An arginine on a loop of the target, a KOW domain-containing protein from Streptomyces, lay against four heavy-chain side chains of the starting antibody Fv, three of them acidic. The light chain held the rest of that loop and the following strand, largely through backbone hydrogen bonds.

Target: MVGLITAGAVDAHLPLLTRTIQQRHRQVREKDAQRAMAAVPLGARVRINRTAVPQYLRGTTGTVTGFTGRKVEILLDRSHGRCGSCLVRVGPLSVDVLDPG

Starting antibody: VH: QVQLQQSGAELVRPGTSVKVSCKASGYTFTGHDIQWIKQRPGQGLEWIGVIDPGDGDTDYNANFKGKATLTADKSSSIVYMQLSSLTSDDSAVYFCARIEHQLIRIDVYWGQGTTLTVSS VL: DVVMTQTPLSLPVSLGDQASISCSSSQSEEENGHVILRHWYLQKPGQSPKLLIYKTSNRASGVPDRFSGSGSGTYFTLKISRVEAEDLGVYFCSQLGKNEITFGGGTKLEIK

Backbone model:
């Protein structure tokens, strides 16, 4: 497949191939996110990992308080800075469950 | 029991400064932020700013930068708000409040308010 | 800058009426991962504000079930199904961001 693309053999189909690959990537990401969501229990101690889009959240810890659509709702520990509201929402792929101890 | 006890009413002249206190009790003082809110007579509530008493970090409403200064004394569990260059527009009731979220529900505690009258 | 618009400013009622107060915010329920909390307060003359509704729709402890909150996005509403004398006063909507609080202009609930 890669050789046919680089040789120009499928140039007339590049728009369709691009859309198809992008659709498949979205499907794989959605399936992975659903699996990750199911693995995060309510009340879990968690860390927000390096994949989180809001940079200020990366590396912070907290407790899972709920789920909203496609996101995990987390009450951050106060040790991660001043917060009048310490409640944040991130995608499940950005959440790592912490082991006790 | 959580309590925020504010200092008494102030009558001051324009152009001076005043310092209002908010004494916290019934909880770990350095573990929670303190908010300050202004209410002019017959008007709504206006957020002034917030202080983390643990490290003294603050944030202010843009309208109060240069007007209000928040400080905390960990040894006495008191938060202070200083207002400078007073005018009649500063005549109001000022509240301190602990407003924050916990895991299950929000905890909200207000001081009783301090009336400031700026009069020539 | 967040703009909060509370309507109406004055709400004259008879006891037993239904009352509805609305707020709109220029800010959505979430900003850069942070949840924007929406609360309602009642302030009676000479008193500090008292929490009625937190997180849009949750009644605070001791608040009667005739009070209800709803909303999403930029718009949220407080309803009182049957106004009683103890409900009179000034209602404030609010939102709590990462560090800041914004209040609505207030609604005076008073007898016709």
């Amino acid at each position: 497949m890669v050789g046919l693309i680089t040789a120009g053999a499928v140039d007339a189909h590049l728009p369709l191939l691009t859309r198809t690959i992008q659709q498949r990537h979205r499907q794989v990401r959605e399936k992975d996110a659903q699996r990750a969501m199911a693995a995060v229990p309510l009340g879990a101690r968690v860390r927000i990992n390096r994949t989180a889009v809001p940079q200020y959240l990366r590396g912070t810890t907290g407790t899972v308080t709920g789920f909203t659509g496609r996101k995990v709702e987390i009450l951050l520990d106060r040790s991660h800075g001043r917060c009048g509201s310490c409640l944040v929402r991130v995608g499940p792929l950005s959440v790592d469950v912490l082991d006790p101890g | 029991q959580v309590q925020l006890q504010q200092s008494g009413a102030e009558l001051v002249r324009p152009g001076t400064s005043v310092k209002v206190s908010c004494k916290a009790s019934g909880y770990t003082f350095t573990g929670h932020d303190i908010q300050w809110i202004k209410q002019r007579p017959g008007q709504g509530l206006e957020w002034i700013g917030v202080i983390d008493p643990g490290d003294g970090d603050t944030d202010y409403n843009a309208n109060f930068k240069g007007k209000a200064t928040l400080t905390a004394d960990k040894s006495s569990s008191i938060v202070y708000m200083q207002l400078s260059s007073l005018t009649s527009d500063d005549s109001a009731v000022y509240f301190c409040a602990r407003i924050e979220h916990q895991l299950i529900r929000i905890d909200v505690y207000w001081g009783q308010g301090t009336t400031l009258t700026v009069s020539s | 800058d967040v703009v909060m618009t509370q309507t109406p400013l004055s709400l004259p009622v008879s006891l037993g009426d239904q009352a509805s107060i609305s707020c709109s915010s220029s800010q959505s329920e979430e900003e850069n991962g942070h949840v924007i909390l929406r609360h309602w307060y009642l302030q009676k003359p000479g008193q500090s504000p008292k929490l009625l509704i937190y997180k849009t729709s949750n009644r605070a402890s001791g608040v009667p079930d005739r009070f209800s909150g709803s909303g999403s996005g930029t718009y949220f509403t407080l309803k009182i199904s049957r106004v009683e004398a103890e409900d009179l006063g000034v209602y404030f909507c609010s939102q709590l961001g990462k560090n800041e609080i914004t209040f609505g202009g207030g609604t005076k609930l008073e007898i016709k």

All structures and binding effects here were computed, and only experiments could confirm them. Numbering runs sequentially along each chain, and residues without a heavy-chain or light-chain label belong to the target. Each variant was compared with the template, the best design at that point.

## Heavy-chain Gly31 and Ile99

The first variant combined heavy-chain p.Gly31Ser + p.Ile99Tyr. The glycine backbone had hydrogen-bonded to Arg78, while the isoleucine had no lasting contact. With both swaps, predicted binding appeared enhanced, and this became the template. The serine only grazed Arg78 and the tyrosine Gly84, so the contacts explained little and neither swap could be credited alone.

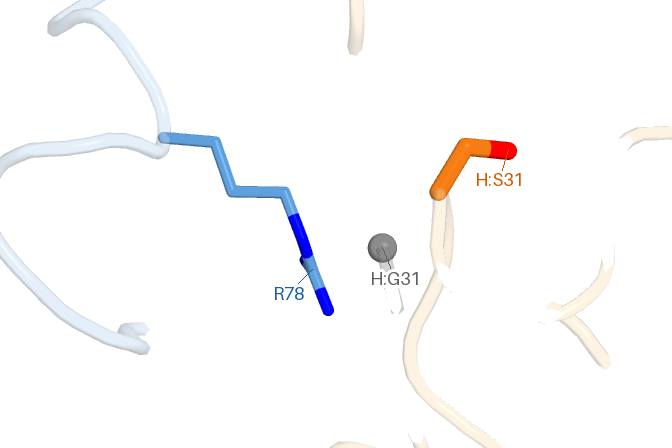
Heavy-chain p.Gly31Ser beside Arg78, with the old side chain gray, the new one orange and target residues blue. The close-ups each come from a single predicted structure, whose polar contacts are dashed; a bond that most other predictions lack is treated as absent in the text.

## Light-chain His34

Light-chain p.His34Val replaced a histidine that hydrogen-bonded to Tyr56 and the Ser85 backbone and rested against Tyr56, Cys83 and Val88. The swap rendered the modelled binder more potent and was kept. Valine merely brushed Tyr56, Ser85, Leu87 and Val88, but light-chain Val35 regained contact with Val88. Perhaps a compact, beta-branched residue helped this segment pair with the target strand.

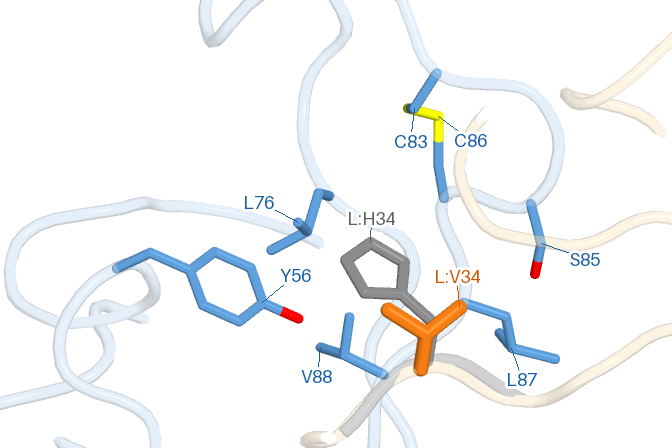
Light-chain p.His34Val among Tyr56, Cys83, Ser85, Leu87 and Val88.

## Light-chain Lys98

Light-chain p.Lys98Arg altered a residue bonded backbone to backbone with Gly84. The variant was predicted to keep roughly the template's affinity and was not adopted. Arginine preserved that bond and leaned on Tyr56, apparently to little benefit.

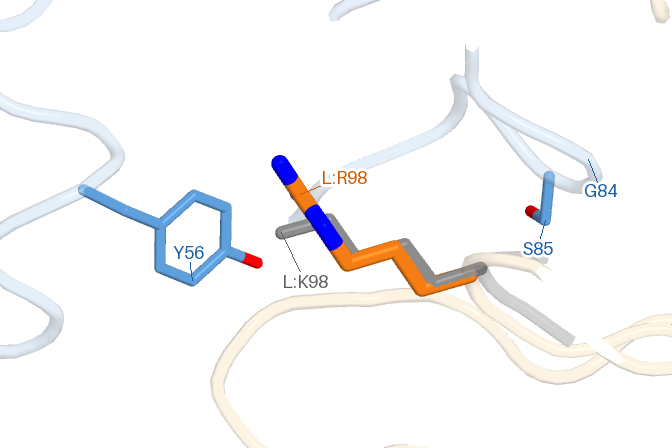
Light-chain p.Lys98Arg with Tyr56, Gly84 and Ser85.

## Heavy-chain Gln102

Heavy-chain p.Gln102Pro removed a glutamine that just reached Leu75. It weakened computed binding and was dropped. Proline made no stable contact, and its ring may have restricted the shape of CDR-H3.

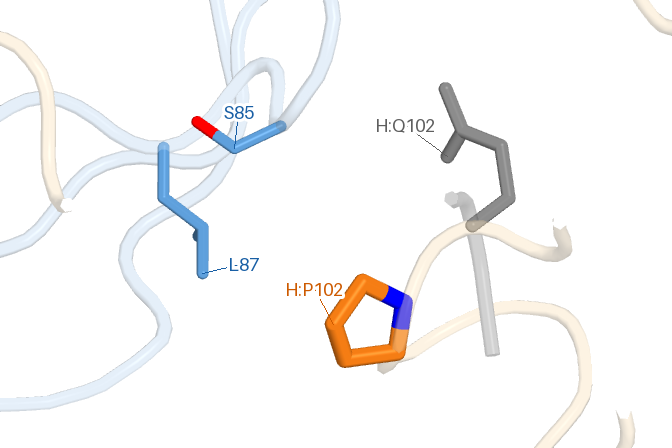
Heavy-chain p.Gln102Pro near Ser85 and Leu87, with the old binder overlaid on the new pose.

## Light-chain Leu96

Light-chain p.Leu96Gln changed a leucine resting on Gly84. In its presence, modelled binding appeared diminished, so leucine stayed. Glutamine still touched Gly84, but a polar amide probably suited this close packing less well.

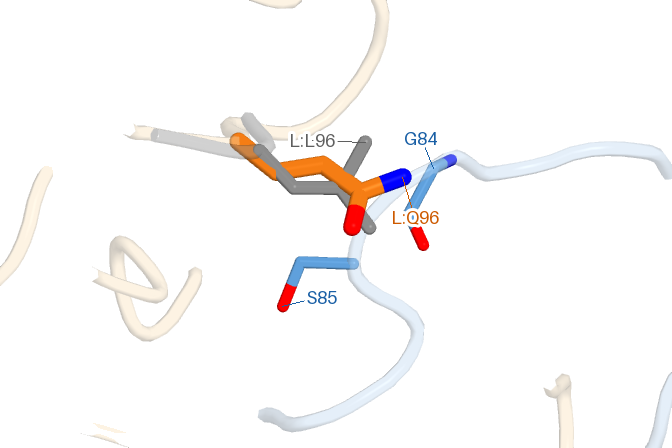
Light-chain p.Leu96Gln against Gly84 and Ser85.

## Heavy-chain Asp57 and light-chain Gly97

Heavy-chain p.Asp57Ser + light-chain p.Gly97Phe replaced a salt-bridge partner of Arg82 and a glycine bonded to the Ser85 backbone. The pair rendered the binder far less potent in the prediction and was discarded. Both interactions vanished: serine bonded to the His80 backbone instead, and phenylalanine found no steady partner. Lost charge, added bulk or both could have been responsible.

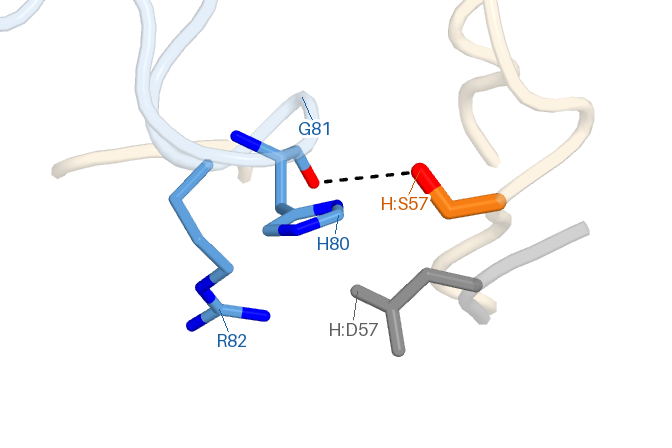
Heavy-chain p.Asp57Ser beside His80, Gly81 and Arg82.

## Light-chain Lys98 again

Light-chain p.Lys98Asn revisited the backbone partner of Gly84. This variant was expected to lose affinity and was set aside. Asparagine only skimmed Cys83 and Gly84. The missing backbone bond, which lysine and arginine both made, was a plausible cause.

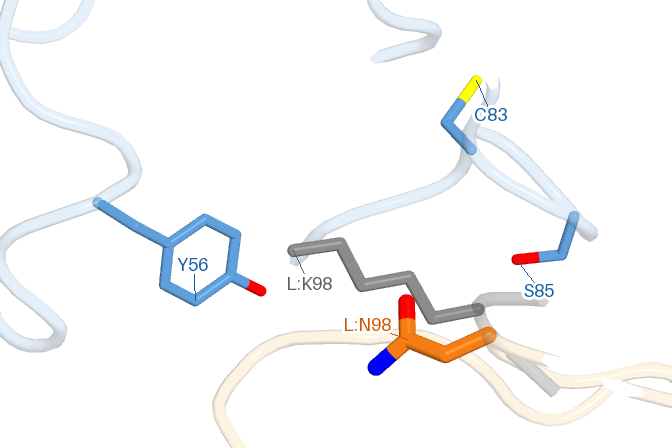
Light-chain p.Lys98Asn with Tyr56, Cys83 and Ser85.

## Heavy-chain Val50 and light-chain Val35

Heavy-chain p.Val50Glu + light-chain p.Val35Gly exchanged two valines. The first lay against Arg82; the second made backbone bonds to Ser85 and Leu87 and covered Leu87, Val88 and Arg89. The swaps greatly weakened predicted binding and were rejected. No reliable pose emerged, though glycine may have loosened the strand pairing, or glutamate crowded an already acidic patch.

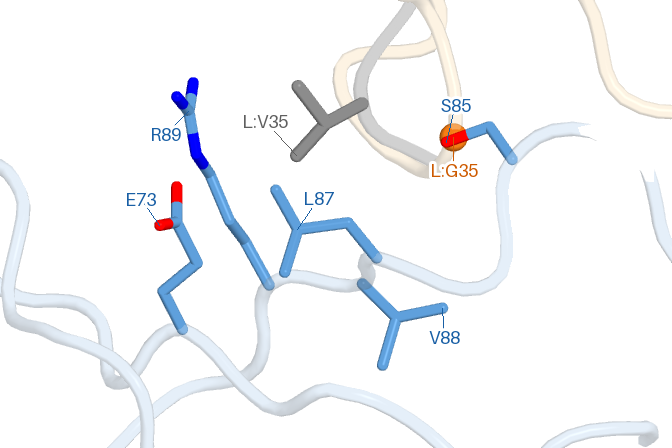
Light-chain p.Val35Gly overlaid on the earlier pose, near Ser85, Leu87, Val88 and Arg89.

## Light-chain Val35 and Leu37

Light-chain p.Val35Asn + p.Leu37Trp changed that same strand-pairing valine and a leucine touching Ser85. With these swaps, computed binding appeared sharply diminished, and the template stood. The antibody could not be placed with confidence. Lost hydrophobic packing and an oversized tryptophan were both possible reasons.

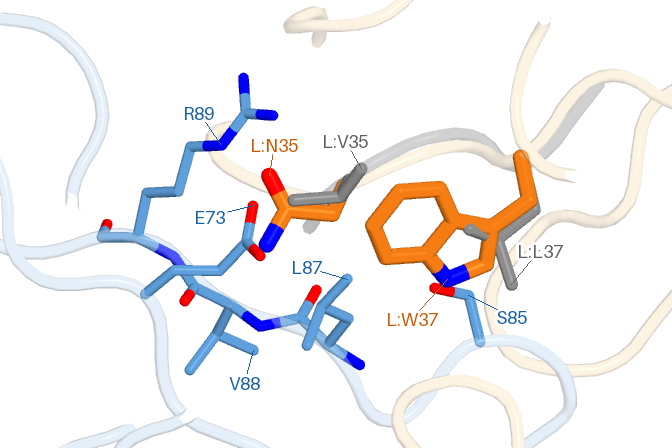
Light-chain p.Val35Asn + p.Leu37Trp overlaid on the earlier pose, near Glu73, Ser85, Leu87, Val88 and Arg89.

## Heavy-chain Asp33

Heavy-chain p.Asp33Asn neutralized an aspartate that formed a salt bridge with Arg78 and lay against Arg82. It rendered the modelled binder more potent, giving a new template. Asparagine hydrogen-bonded to Arg78, stayed against Arg82 and added a bond to the Cys83 backbone. Elsewhere, heavy-chain Asp52 settled onto Arg82 and heavy-chain His101 onto Leu87. Unlike a carboxylate, an amide can donate hydrogen bonds as well as accept them, which may have outweighed the lost charge.

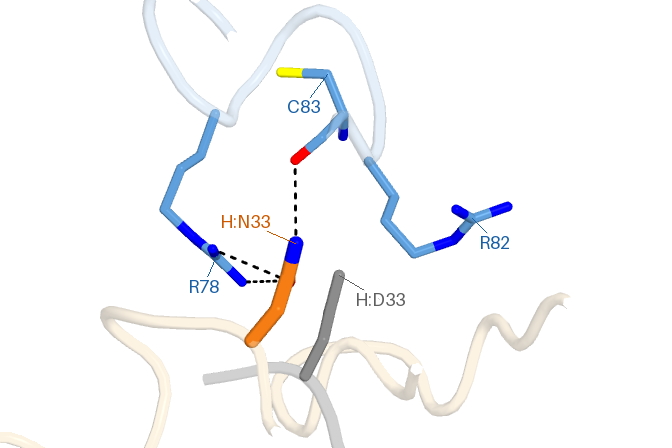
Heavy-chain p.Asp33Asn with Arg78, Arg82 and Cys83.

## Heavy-chain Thr30

Heavy-chain p.Thr30Pro replaced a threonine whose backbone bonded to Arg78. The variant was predicted to retain similar affinity, so the template was unchanged. Proline scarcely reached Arg78, while heavy-chain Leu103 picked up Thr63. The bond seemed either dispensable or compensated.

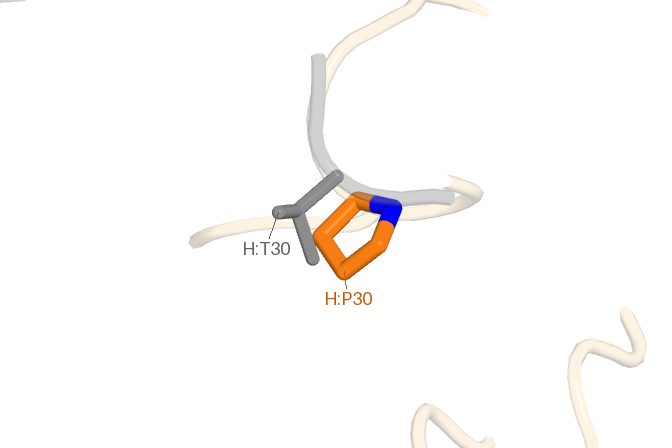
Heavy-chain p.Thr30Pro, with no target residue close enough to draw.

## Heavy-chain Ser31 and light-chain Leu37

Heavy-chain p.Ser31Gly + light-chain p.Leu37Asn changed a serine whose backbone now bonded to Arg78, and the leucine on Ser85. Together they severely weakened computed binding and were dropped. No dependable pose remained. Because the starting antibody had docked with that glycine, suspicion fell on losing the leucine, although this was never tested alone.

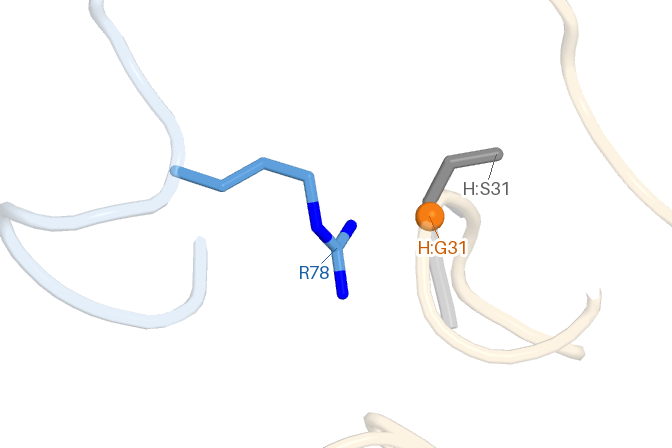
Heavy-chain p.Ser31Gly overlaid on the earlier pose, beside Arg78.

## Heavy-chain His101 and light-chain Gly97

Heavy-chain p.His101Met + light-chain p.Gly97Gln replaced a histidine spanning Thr65, Leu75 and Leu87, and the glycine paired with Ser85. In their presence, predicted binding appeared much diminished, and neither was kept. Methionine retained only Leu75, glutamine lost the Ser85 bond, and several heavy-chain contacts with Arg82 and Cys83 disappeared. Either swap may have disturbed the fit around the target loop.

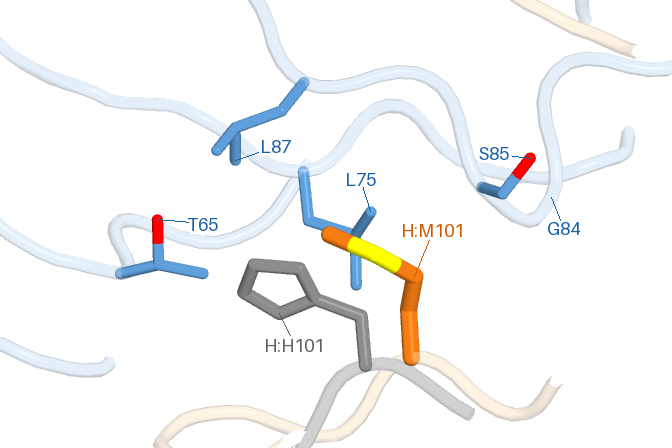
Heavy-chain p.His101Met near Thr65, Leu75 and Leu87.

## Heavy-chain His101 alone

Heavy-chain p.His101Val changed the same contact with Thr65, Leu75 and Leu87. It left the modelled binder neither more nor less potent, and histidine stayed. Valine still met both leucines, suggesting that nonpolar packing sufficed here.

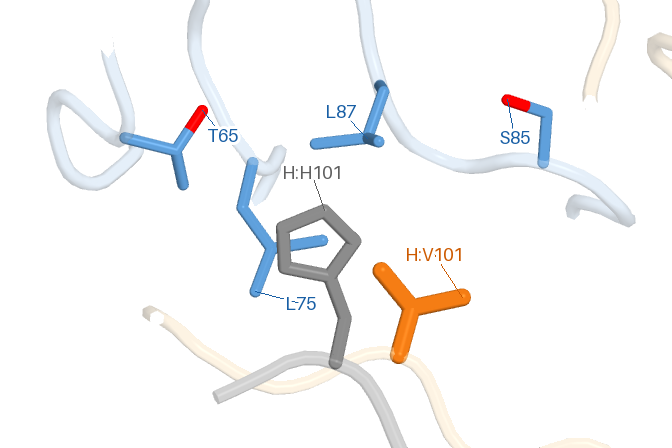
Heavy-chain p.His101Val with Thr65, Leu75, Ser85 and Leu87.

## Heavy-chain Leu103

Heavy-chain p.Leu103Ala shortened a side chain lying on Leu42 and Gly43. The variant was expected to hold about the same affinity and was not carried forward. Alanine only grazed Leu75, heavy-chain His101 lost its leucine contacts, and light-chain Lys55 lost its salt bridge to Glu73. The contacts did not explain this tolerance.

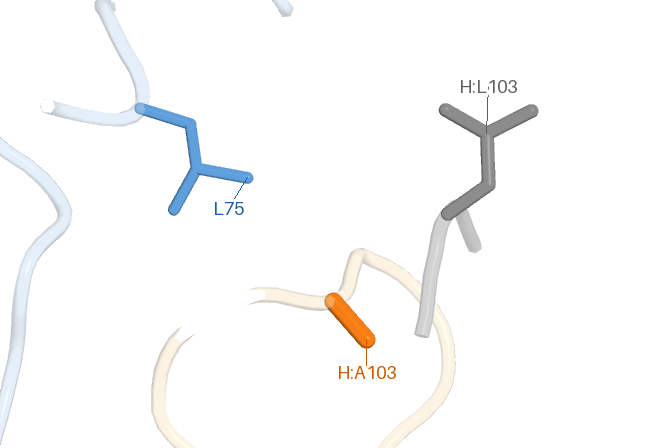
Heavy-chain p.Leu103Ala near Leu75, with the old binder overlaid on the new pose.

## Light-chain Leu96 again

Light-chain p.Leu96Phe enlarged the leucine that now touched Gly84 and Ser85. It weakened predicted binding drastically and was discarded. Phenylalanine kept only Gly84, and hydrogen bonds from heavy-chain Asn33 to Cys83 and light-chain Asn99 to Arg82 broke. Alongside the glutamine result, this suggested that both shape and polarity mattered.

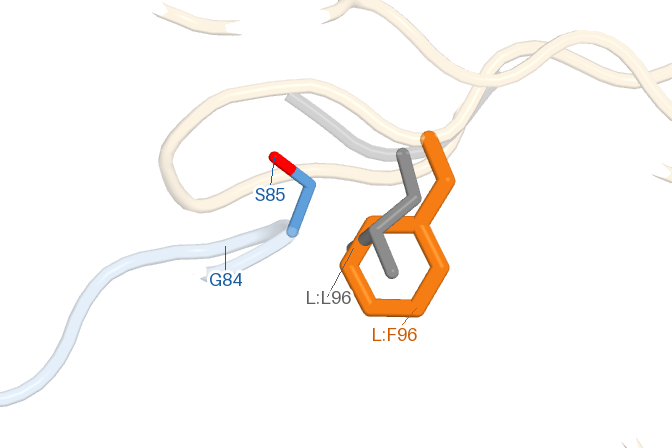
Light-chain p.Leu96Phe against Gly84 and Ser85.

## Heavy-chain Leu103 again

Heavy-chain p.Leu103Val trimmed the leucine on Leu42 and Gly43 by one carbon. With it, computed binding appeared unaffected, and the template remained. Valine met Thr65 instead, while light-chain Lys55 let go of Glu73 and Leu87. As with alanine, the exact packing here seemed unimportant.

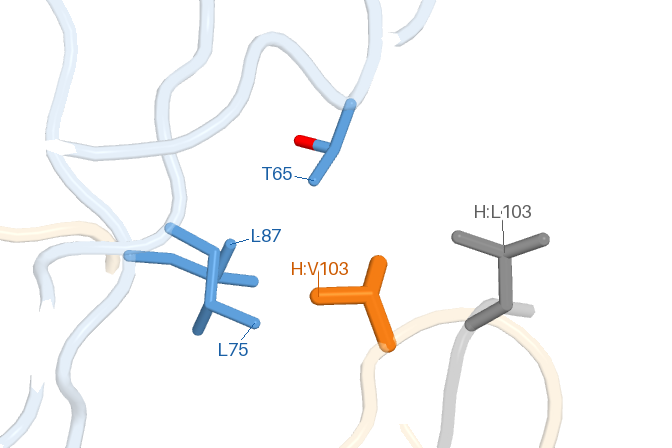
Heavy-chain p.Leu103Val near Thr65, Leu75 and Leu87, with the old binder overlaid on the new pose.

## Light-chain Gly97 alone

Light-chain p.Gly97Asp changed only the glycine bonded to the Ser85 backbone. It rendered the modelled binder far less potent and was rejected. Aspartate made no persistent contact, and several heavy-chain contacts with Arg82 and Cys83 were lost. All three replacements tried here broke the Ser85 bond, suggesting a need for glycine's small size or backbone freedom.

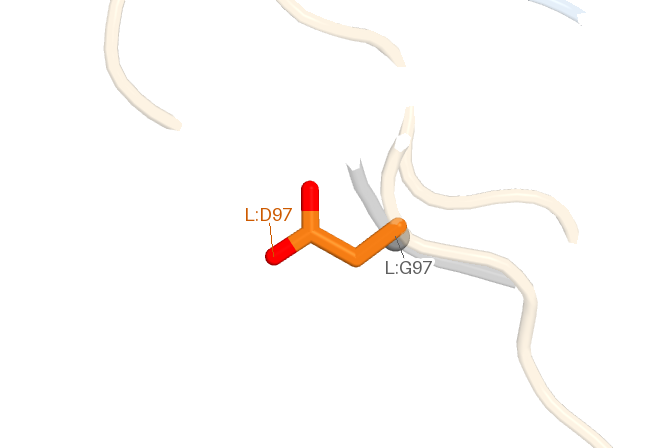
Light-chain p.Gly97Asp, with no target residue within drawing distance.

## What this target wants

The best design carried heavy-chain p.Gly31Ser + p.Asp33Asn + p.Ile99Tyr and light-chain p.His34Val. It was predicted to bind far better than the start, with a confidently modelled interface.

Final antibody: VH: QVQLQQSGAELVRPGTSVKVSCKASGYTFTSHNIQWIKQRPGQGLEWIGVIDPGDGDTDYNANFKGKATLTADKSSSIVYMQLSSLTSDDSAVYFCARYEHQLIRIDVYWGQGTTLTVSS VL: DVVMTQTPLSLPVSLGDQASISCSSSQSEEENGVVILRHWYLQKPGQSPKLLIYKTSNRASGVPDRFSGSGSGTYFTLKISRVEAEDLGVYFCSQLGKNEITFGGGTKLEIK

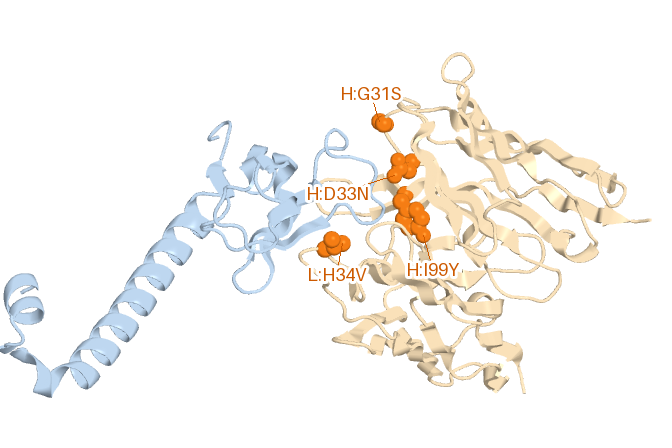
The final complex, with the target pale blue, the binder pale orange and changed side chains as orange spheres.

The predictions favored a close backbone fit from Gly84 to Arg89. That meant glycine at light-chain 97, leucine at light-chain 96, lysine or arginine at light-chain 98, and valine over histidine at light-chain 34. Hydrophobic light-chain Val35 and Leu37 also looked worth preserving, though they were changed only in double swaps.

Around Arg78 and Arg82, the favored arrangement set a neutral amide at heavy-chain 33 beside heavy-chain Val50, Asp52 and Asp57. Heavy-chain positions 30, 101 and 103 tolerated the single swaps tried. The changes to avoid were proline at heavy-chain 102 and bulky or polar replacements where the light chain pressed against Gly84 and Ser85.